Side-chain choices in a minibinder for bacterial acetyl-coenzyme A synthetase

This site on bacterial acetyl-coenzyme A synthetase posed a problem of mixed chemistry. Its helices, strands and loops placed acidic, basic and nonpolar groups close together, and a helical binder of 65 residues had to accommodate them all.

Target sequence: MGRVDDVINVSGHRMGTAELESILVAHPKVAESAVVGYPHNIKGEGIYAYITVKDGVEVTEGLRRELIEHVRKEIGPIASPDVVHFANALPKTRSGKIMRRILRKIAAGEIDQLGDTTTLADPGVVRSLVVKYTEILKTAK

Starting binder: SRYERYKQIYYYLEYKFEKIKELREEIKKEKPGSKKRKNLEGILKIVENSFKEVFEDFLKELKNQ

Structure prediction before any mutation:
């Protein structure tokens, strides 16, 4: 059935993923960000933020909190990410476009349904993201 | 303003509470031990932790004025 939910619709507030990504990337320690919403449609939406850090930046719990506070300050508490997923790289096509469909499926736990990955520049990136996703779920506080 | 900030925090907590209830209902529909159920249970923990973090941060803010 057609579009019934926006990707990011948090309690009646519409937020563009591009806006969240821009705010996260503005942080001096962040190299790239991709934000997806999940689950879709008949379940509520959460905010899932994938982050790569700049060279030499240490990934810590403190950095996770710092990024969340950065979003809260710039947009407000309603935009607080549920997950900050630190990754070494994001899945990209050979032309350099971030493959959000894959990121959305990983965030939803649809790991068996990733589809055709033959256009990826580096398929190992997807495997690394799946491993980290599993760790995030197992160590959820 | 402080009033607008507190309203946003209230809306966030209410929204996450409703999401928690929805996740619990979806989990009940899944077979014990299934991959989908385990995934939903992990997501539920993440959402519960997000609720708790925001709630605890809010309480600290109130203690400071």
């Amino acid at each position: 059935m057609g579009r019934v939910d926006d990707v990011i619709n948090v309690s009646g507030h519409r937020m563009g993923t591009a806006e969240l990504e821009s705010i996260l990337v503005a942080h001096p320690k962040v190299a790239e960000s991709a934000v997806v919403g999940y689950p879709h449609n008949i379940k509520g939406e959460g905010i899932y933020a994938y982050i790569t850090v700049k060279d030499g930046v240490e990934v810590t719990e403190g950095l996770r909190r710092e990024l969340i506070e950065h979003v809260r300050k710039e947009i407000g508490p309603i935009a607080s990410p549920d997950v900050v997923h630190f990754a070494n790289a994001l899945p990209k096509t050979r032309s350099g476009k971030i493959m959000r469909r894959i990121l959305r499926k990983i965030a939803a736990g649809e790991i068996d349904q990733l589809g055709d990955t033959t256009t990826l520049a580096d398929p190992g990136v997807v495997r690394s993201l799946v491993v980290k996703y599993t760790e995030i779920l197992k160590t959820a506080k | 303003s402080r009033y607008e900030r507190y309203k946003q925090i209230y809306y966030y907590l209410e929204y996450k509470f409703e999401k928690i209830k929805e996740l619990r209902e979806e989990i009940k529909k899944e077979k014990p031990g299934s991959k989908k159920r385990k995934n939903l249970e992990g997501i539920l923990k993440i959402v519960e932790n997000s609720f708790k973090e925001v709630f605890e941060d809010f309480l600290k803010e109130l203690k400071n004025q």

All structures and binding effects described here were computed predictions, not laboratory measurements. Each round compared a variant with the best design so far, called the reference.

In round 1, I43R was predicted to be unfavorable for binding. Ile43, on the binder's second helix, had only grazed target Tyr38, Tyr133 and Leu137, and the variant could not be placed reliably. A charge may have suited those largely nonpolar neighbors poorly.

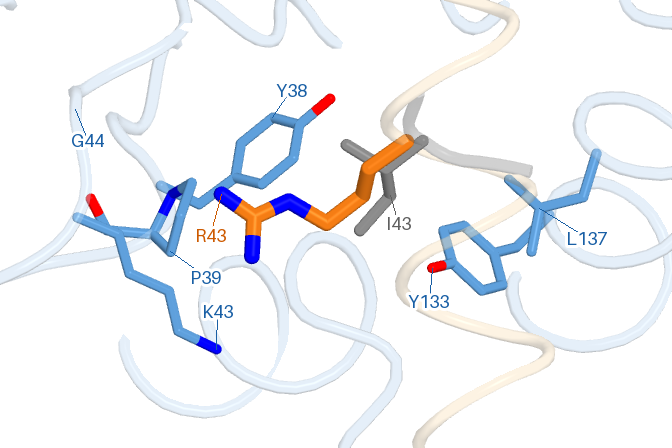
I43R laid onto the earlier pose, with the old side chain gray, the new one orange and target residues, including Tyr38, Tyr133 and Leu137, blue. Throughout, dashed lines are the polar contacts of just the one model drawn; a bond that most other predictions lack is treated as absent in the text.

When K19N was modeled in round 2, the complex was destabilized. Lys19, on the binder's first helix, had rested against target Gly44. The shorter asparagine perhaps lost that contact, but there was no dependable structure to confirm this.

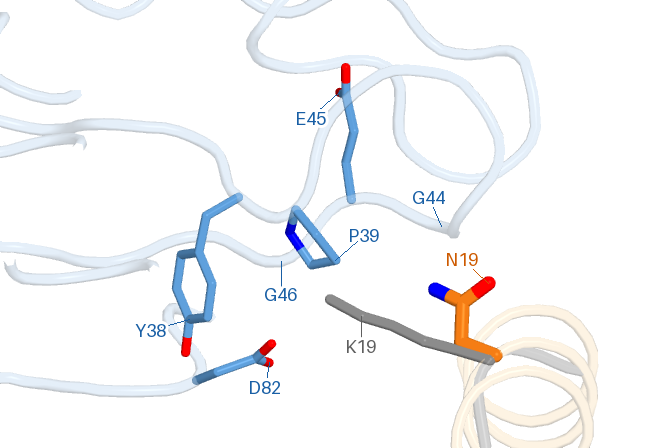
K19N laid onto the earlier pose near target Gly44 and Glu45.

In round 3, N49L made the binder less sticky in the prediction. Asn49, on the second helix, had lain against target Lys141 and hydrogen-bonded to its backbone. A leucine side chain cannot form that bond, although the variant's uncertain placement left the cause open.

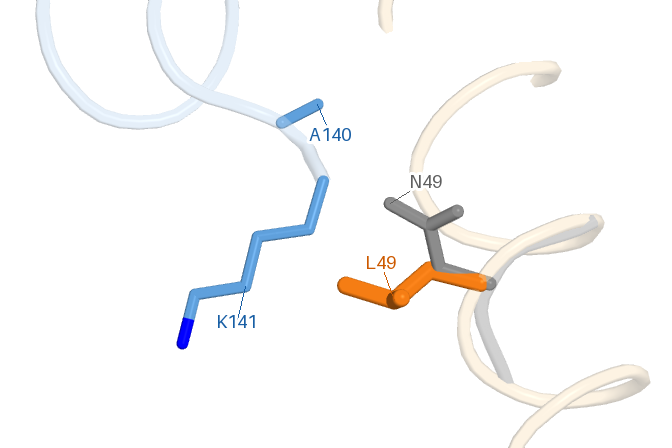
N49L laid onto the earlier pose near target Ala140 and Lys141.

The change in round 4, N39E, was computed to be affinity-reducing. Asn39, on the second helix, had hydrogen-bonded to target Tyr133. Glutamate's extra length and charge may have fitted badly, but no trustworthy pose emerged. The starting design remained the reference.

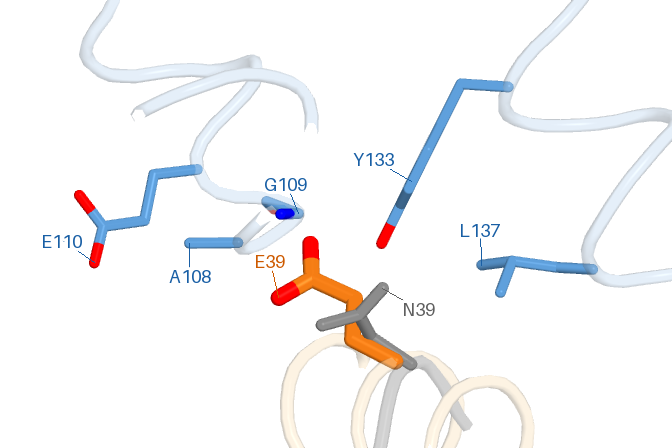
N39E laid onto the earlier pose near target Glu110 and Tyr133.

Next to the reference, the I9Y variant of round 5 was predicted to bind far better, and it became the new reference. Both side chains at this first-helix position lay against target Pro77. Binder Gln8 gained contact with target Gly76 and Ile78, including a hydrogen bond to the latter's backbone, while binder Asn39 and Ile46 lost target Tyr133 and Asp82, respectively. Aromatic rings stack well on proline, which plausibly seated the helix better on this loop.

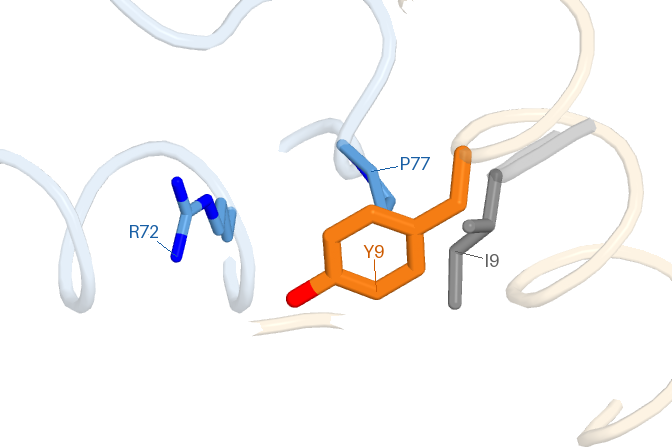
I9Y with target Arg72 and Pro77.

In round 6, K19V and N49R together left the binder's modeled hold tighter, and both were kept. Binder Lys19 had by now only skimmed the target, whereas Val19 packed against its His40 and Asn41. Binder Arg49 lay against target Arg64 despite their like charges, where asparagine had met target Ala140 and Lys141. Among other shifts, binder Tyr15 and Lys16 also engaged target His40. A closer fit around that histidine may have helped, but neither change could be credited alone.

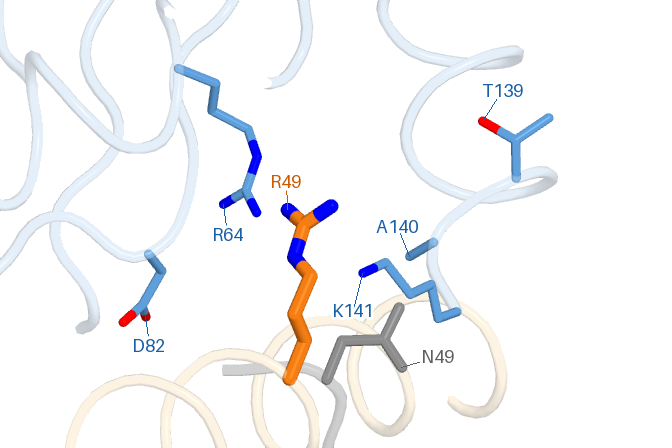
N49R with target Arg64, Ala140 and Lys141.

In round 7, Y11E was favorable in the prediction and was carried forward. On the first helix, Tyr11 had leaned on target His13, and Glu11 hydrogen-bonded to it instead. A carboxylate is a good acceptor for a histidine NH, which apparently outweighed the loss of a hydrogen bond between binder Ser50 and target Asp82.

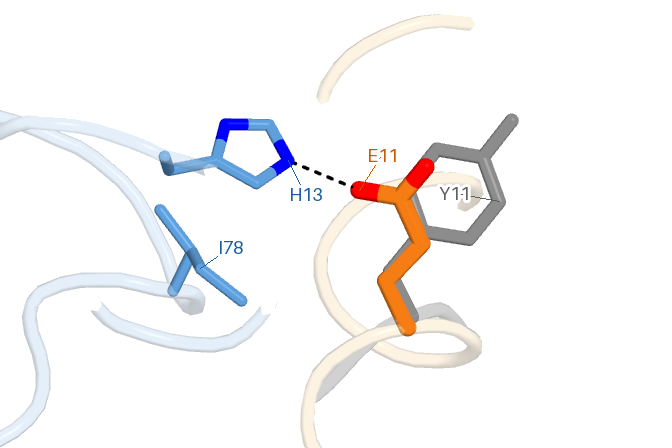
Y11E with target His13 and Ile78.

Modeling K16L in round 8 gave a less stable complex, so lysine stayed. From the first helix, Lys16 had made a hydrogen bond to target His40 and a salt bridge to target Asp82. Leucine could make neither and merely brushed the histidine, a likely reason for the decline.

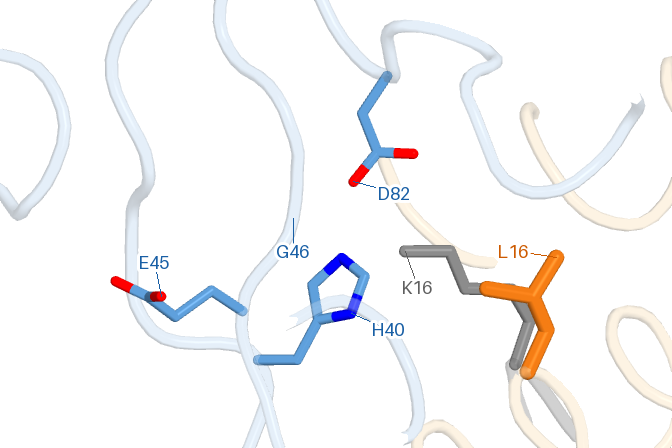
K16L with target His40 and Asp82.

In round 9, S50Y rendered the modeled binder far less sticky and was dropped. Ser50, on the second helix, had scarcely reached target Pro81 and Asp82. Tyrosine hydrogen-bonded to target Arg64 and pressed against it, Ile68, Asp82 and Val83, but binder Arg5 lost target Arg72 and Pro77, and binder Gln8 lost target Gly76. The bulky ring may have gained its local contacts by shifting the first helix out of place.

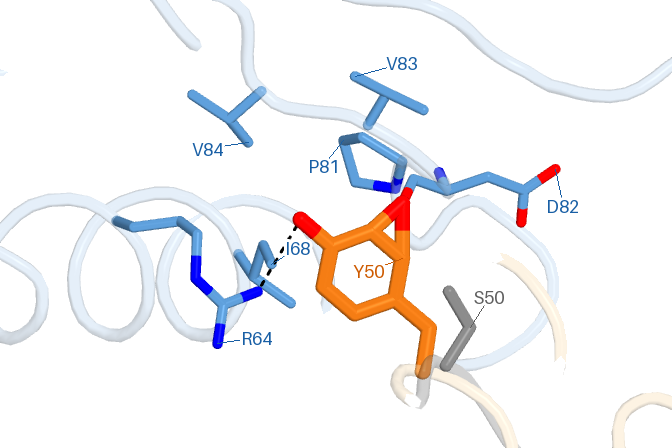
S50Y with target Arg64, Ile68, Asp82 and Val83.

E26V, in round 10, was computed to be roughly affinity-neutral, and the reference stood. Glu26, on the first helix, had touched target Ile42, while valine found no lasting partner. That contact therefore seemed to contribute little.

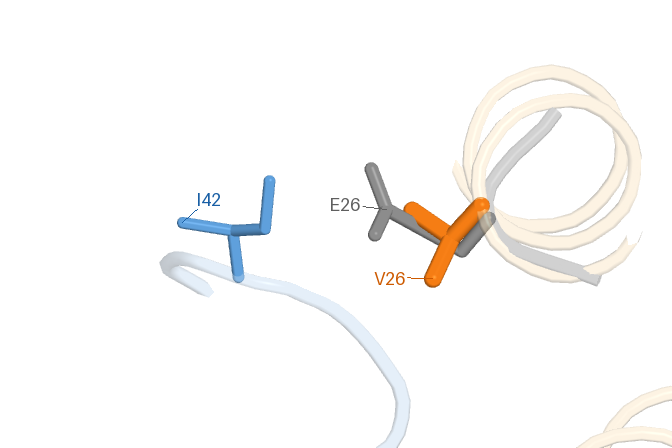
E26V with target Ile42.

Compared with the reference, the E22M variant of round 11 was predicted to bind about equally well and was not adopted. This first-helix position traded a hydrogen bond to target Asn41 for packing against target Ile42, and binder Glu26 gained contact with that asparagine. The gains and loss may have canceled.

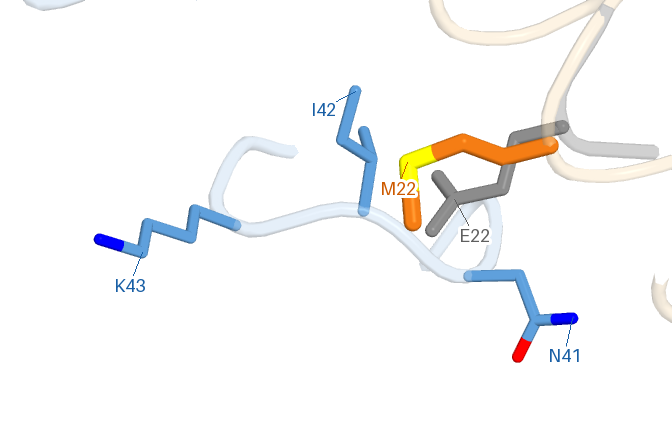
E22M with target Asn41, Ile42 and Lys43.

In round 12, G42W loosened the predicted hold and was discarded. Gly42, on the second helix, had made only faint contact with target Leu137. Tryptophan covered target Leu137 and Lys138, but binder Lys45 and Ile46 lost target Ala140 and Leu137, respectively. The large ring seemed to displace its neighbors' contacts.

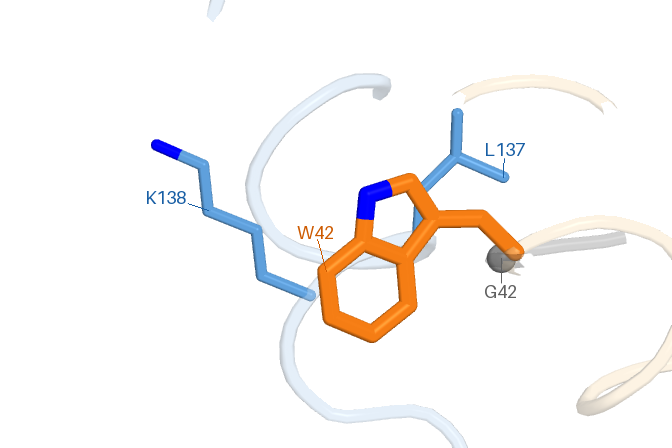
G42W with target Leu137 and Lys138.

In round 13, V19Y with L23H was predicted to be unfavorable, and neither was kept. On the first helix, Tyr19 retained valine's contact with target His40 but not with Asn41, while position 23 hardly reached that histidine before or after. Compact valine may have fitted better, though the paired changes prevented a firm assignment.

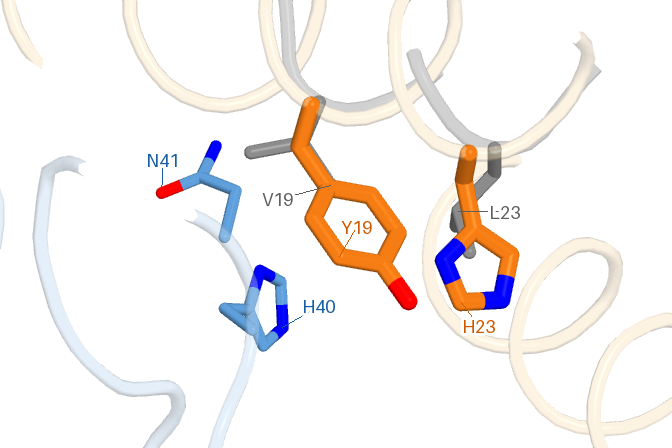
V19Y and L23H with target His40 and Asn41.

When E11Y and V47K were modeled in round 14, the complex was greatly destabilized, and the reference stood. Binder Glu11 had hydrogen-bonded to target His13, and Val47, on the second helix, had sat against target His40. The variant had no reliable placement. Undoing round 7 probably cost something, and a charge in valine's place may have cost more, but their shares were unknown.

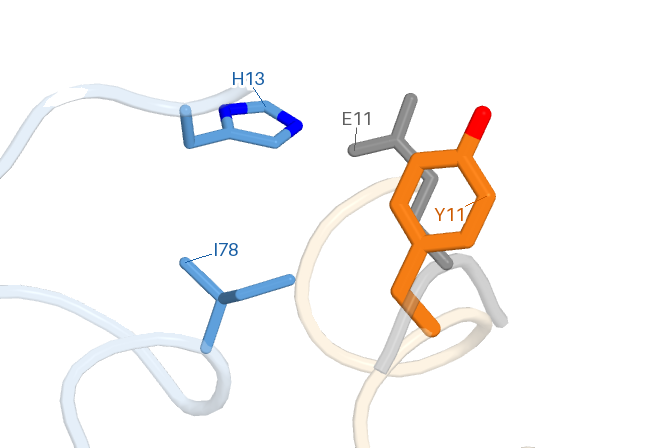
E11Y with target His13 and Ile78.

In round 15, S50T and V54N made the binder much less sticky in the model and were rejected. Both second-helix positions had been only lightly in contact. Binder Thr50 now met target Asp82 and hydrogen-bonded to its backbone, and binder Asn54 hydrogen-bonded to target Arg72 and Ser80. Yet binder Arg5 and Gln8 suffered the same losses as in round 9, suggesting that one or both changes disturbed the first helix.

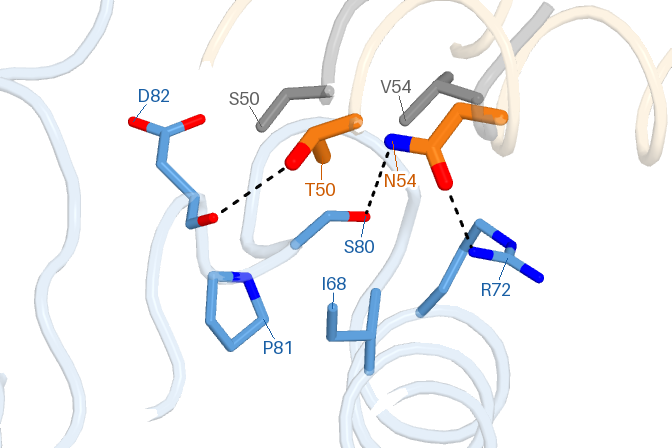
S50T and V54N with target Arg72, Ser80 and Asp82.

S50F, in round 16, was computed to be strongly affinity-reducing, so serine stayed. Where binder Ser50 had made little contact, phenylalanine lay against target Ile68, Ser80, Pro81 and Asp82. Binder Gln8 lost target Gly76 and its bond to the Ile78 backbone, and binder Tyr12 lost target Ser80. Since the ring was costly with or without a hydroxyl, bulk was the likely cause.

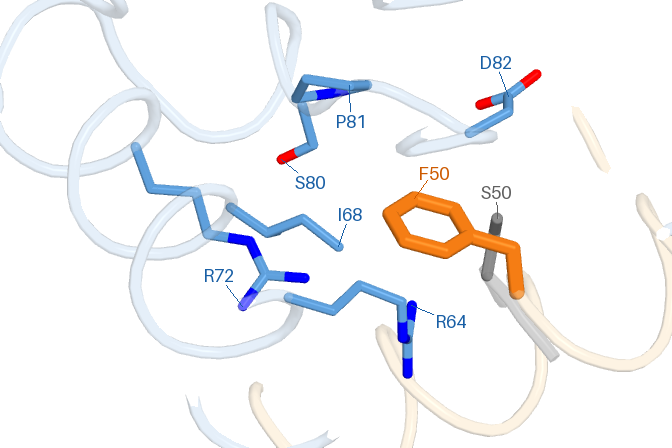
S50F with target Ile68, Ser80, Pro81 and Asp82.

The best design was the reference from round 7, which carried I9Y, Y11E, K19V and N49R. It was predicted to bind far better than the start, with a confidently modeled interface.

Final binder: SRYERYKQYYEYLEYKFEVIKELREEIKKEKPGSKKRKNLEGILKIVERSFKEVFEDFLKELKNQ

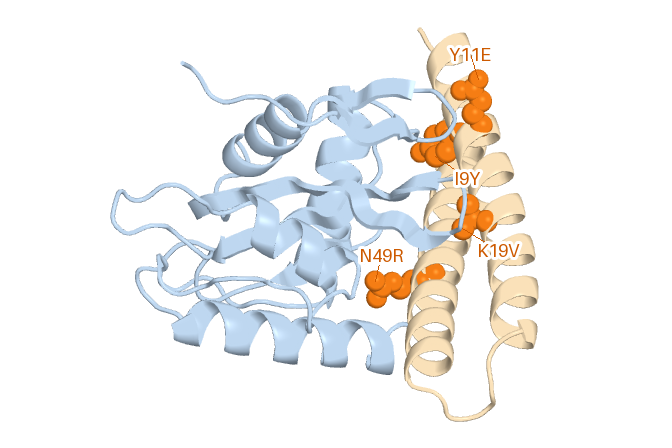
The whole final complex, with the target pale blue, the binder pale orange and side chains that differ from the start as orange spheres.

The predictions favored a first helix seated on the target loop from Gly76 to Ile78 through binder Arg5, Gln8, Tyr12 and an aromatic ring at position 9, the change with the clearest benefit. They also favored a hydrogen-bond acceptor at position 11 for target His13, and lysine at 16 for target His40 and Asp82. Binder Tyr15 and the aliphatic Val19, Ile43 and Val47 surrounded target His40. On the second helix, Asn39 bonded to target Tyr133, Arg49 lay against target Arg64, and the acidic Glu53 and Asp57 paired with target Arg64, Arg65 and Arg72, although those two acids were never varied.

The predictions disfavored glutamate at binder position 39, arginine at 43, asparagine at 19, leucine at 16 or 49, tryptophan at 42 and, most clearly, bulk at 50. They favored keeping that position small, since every variant that added contacts there gave up others on the target loop.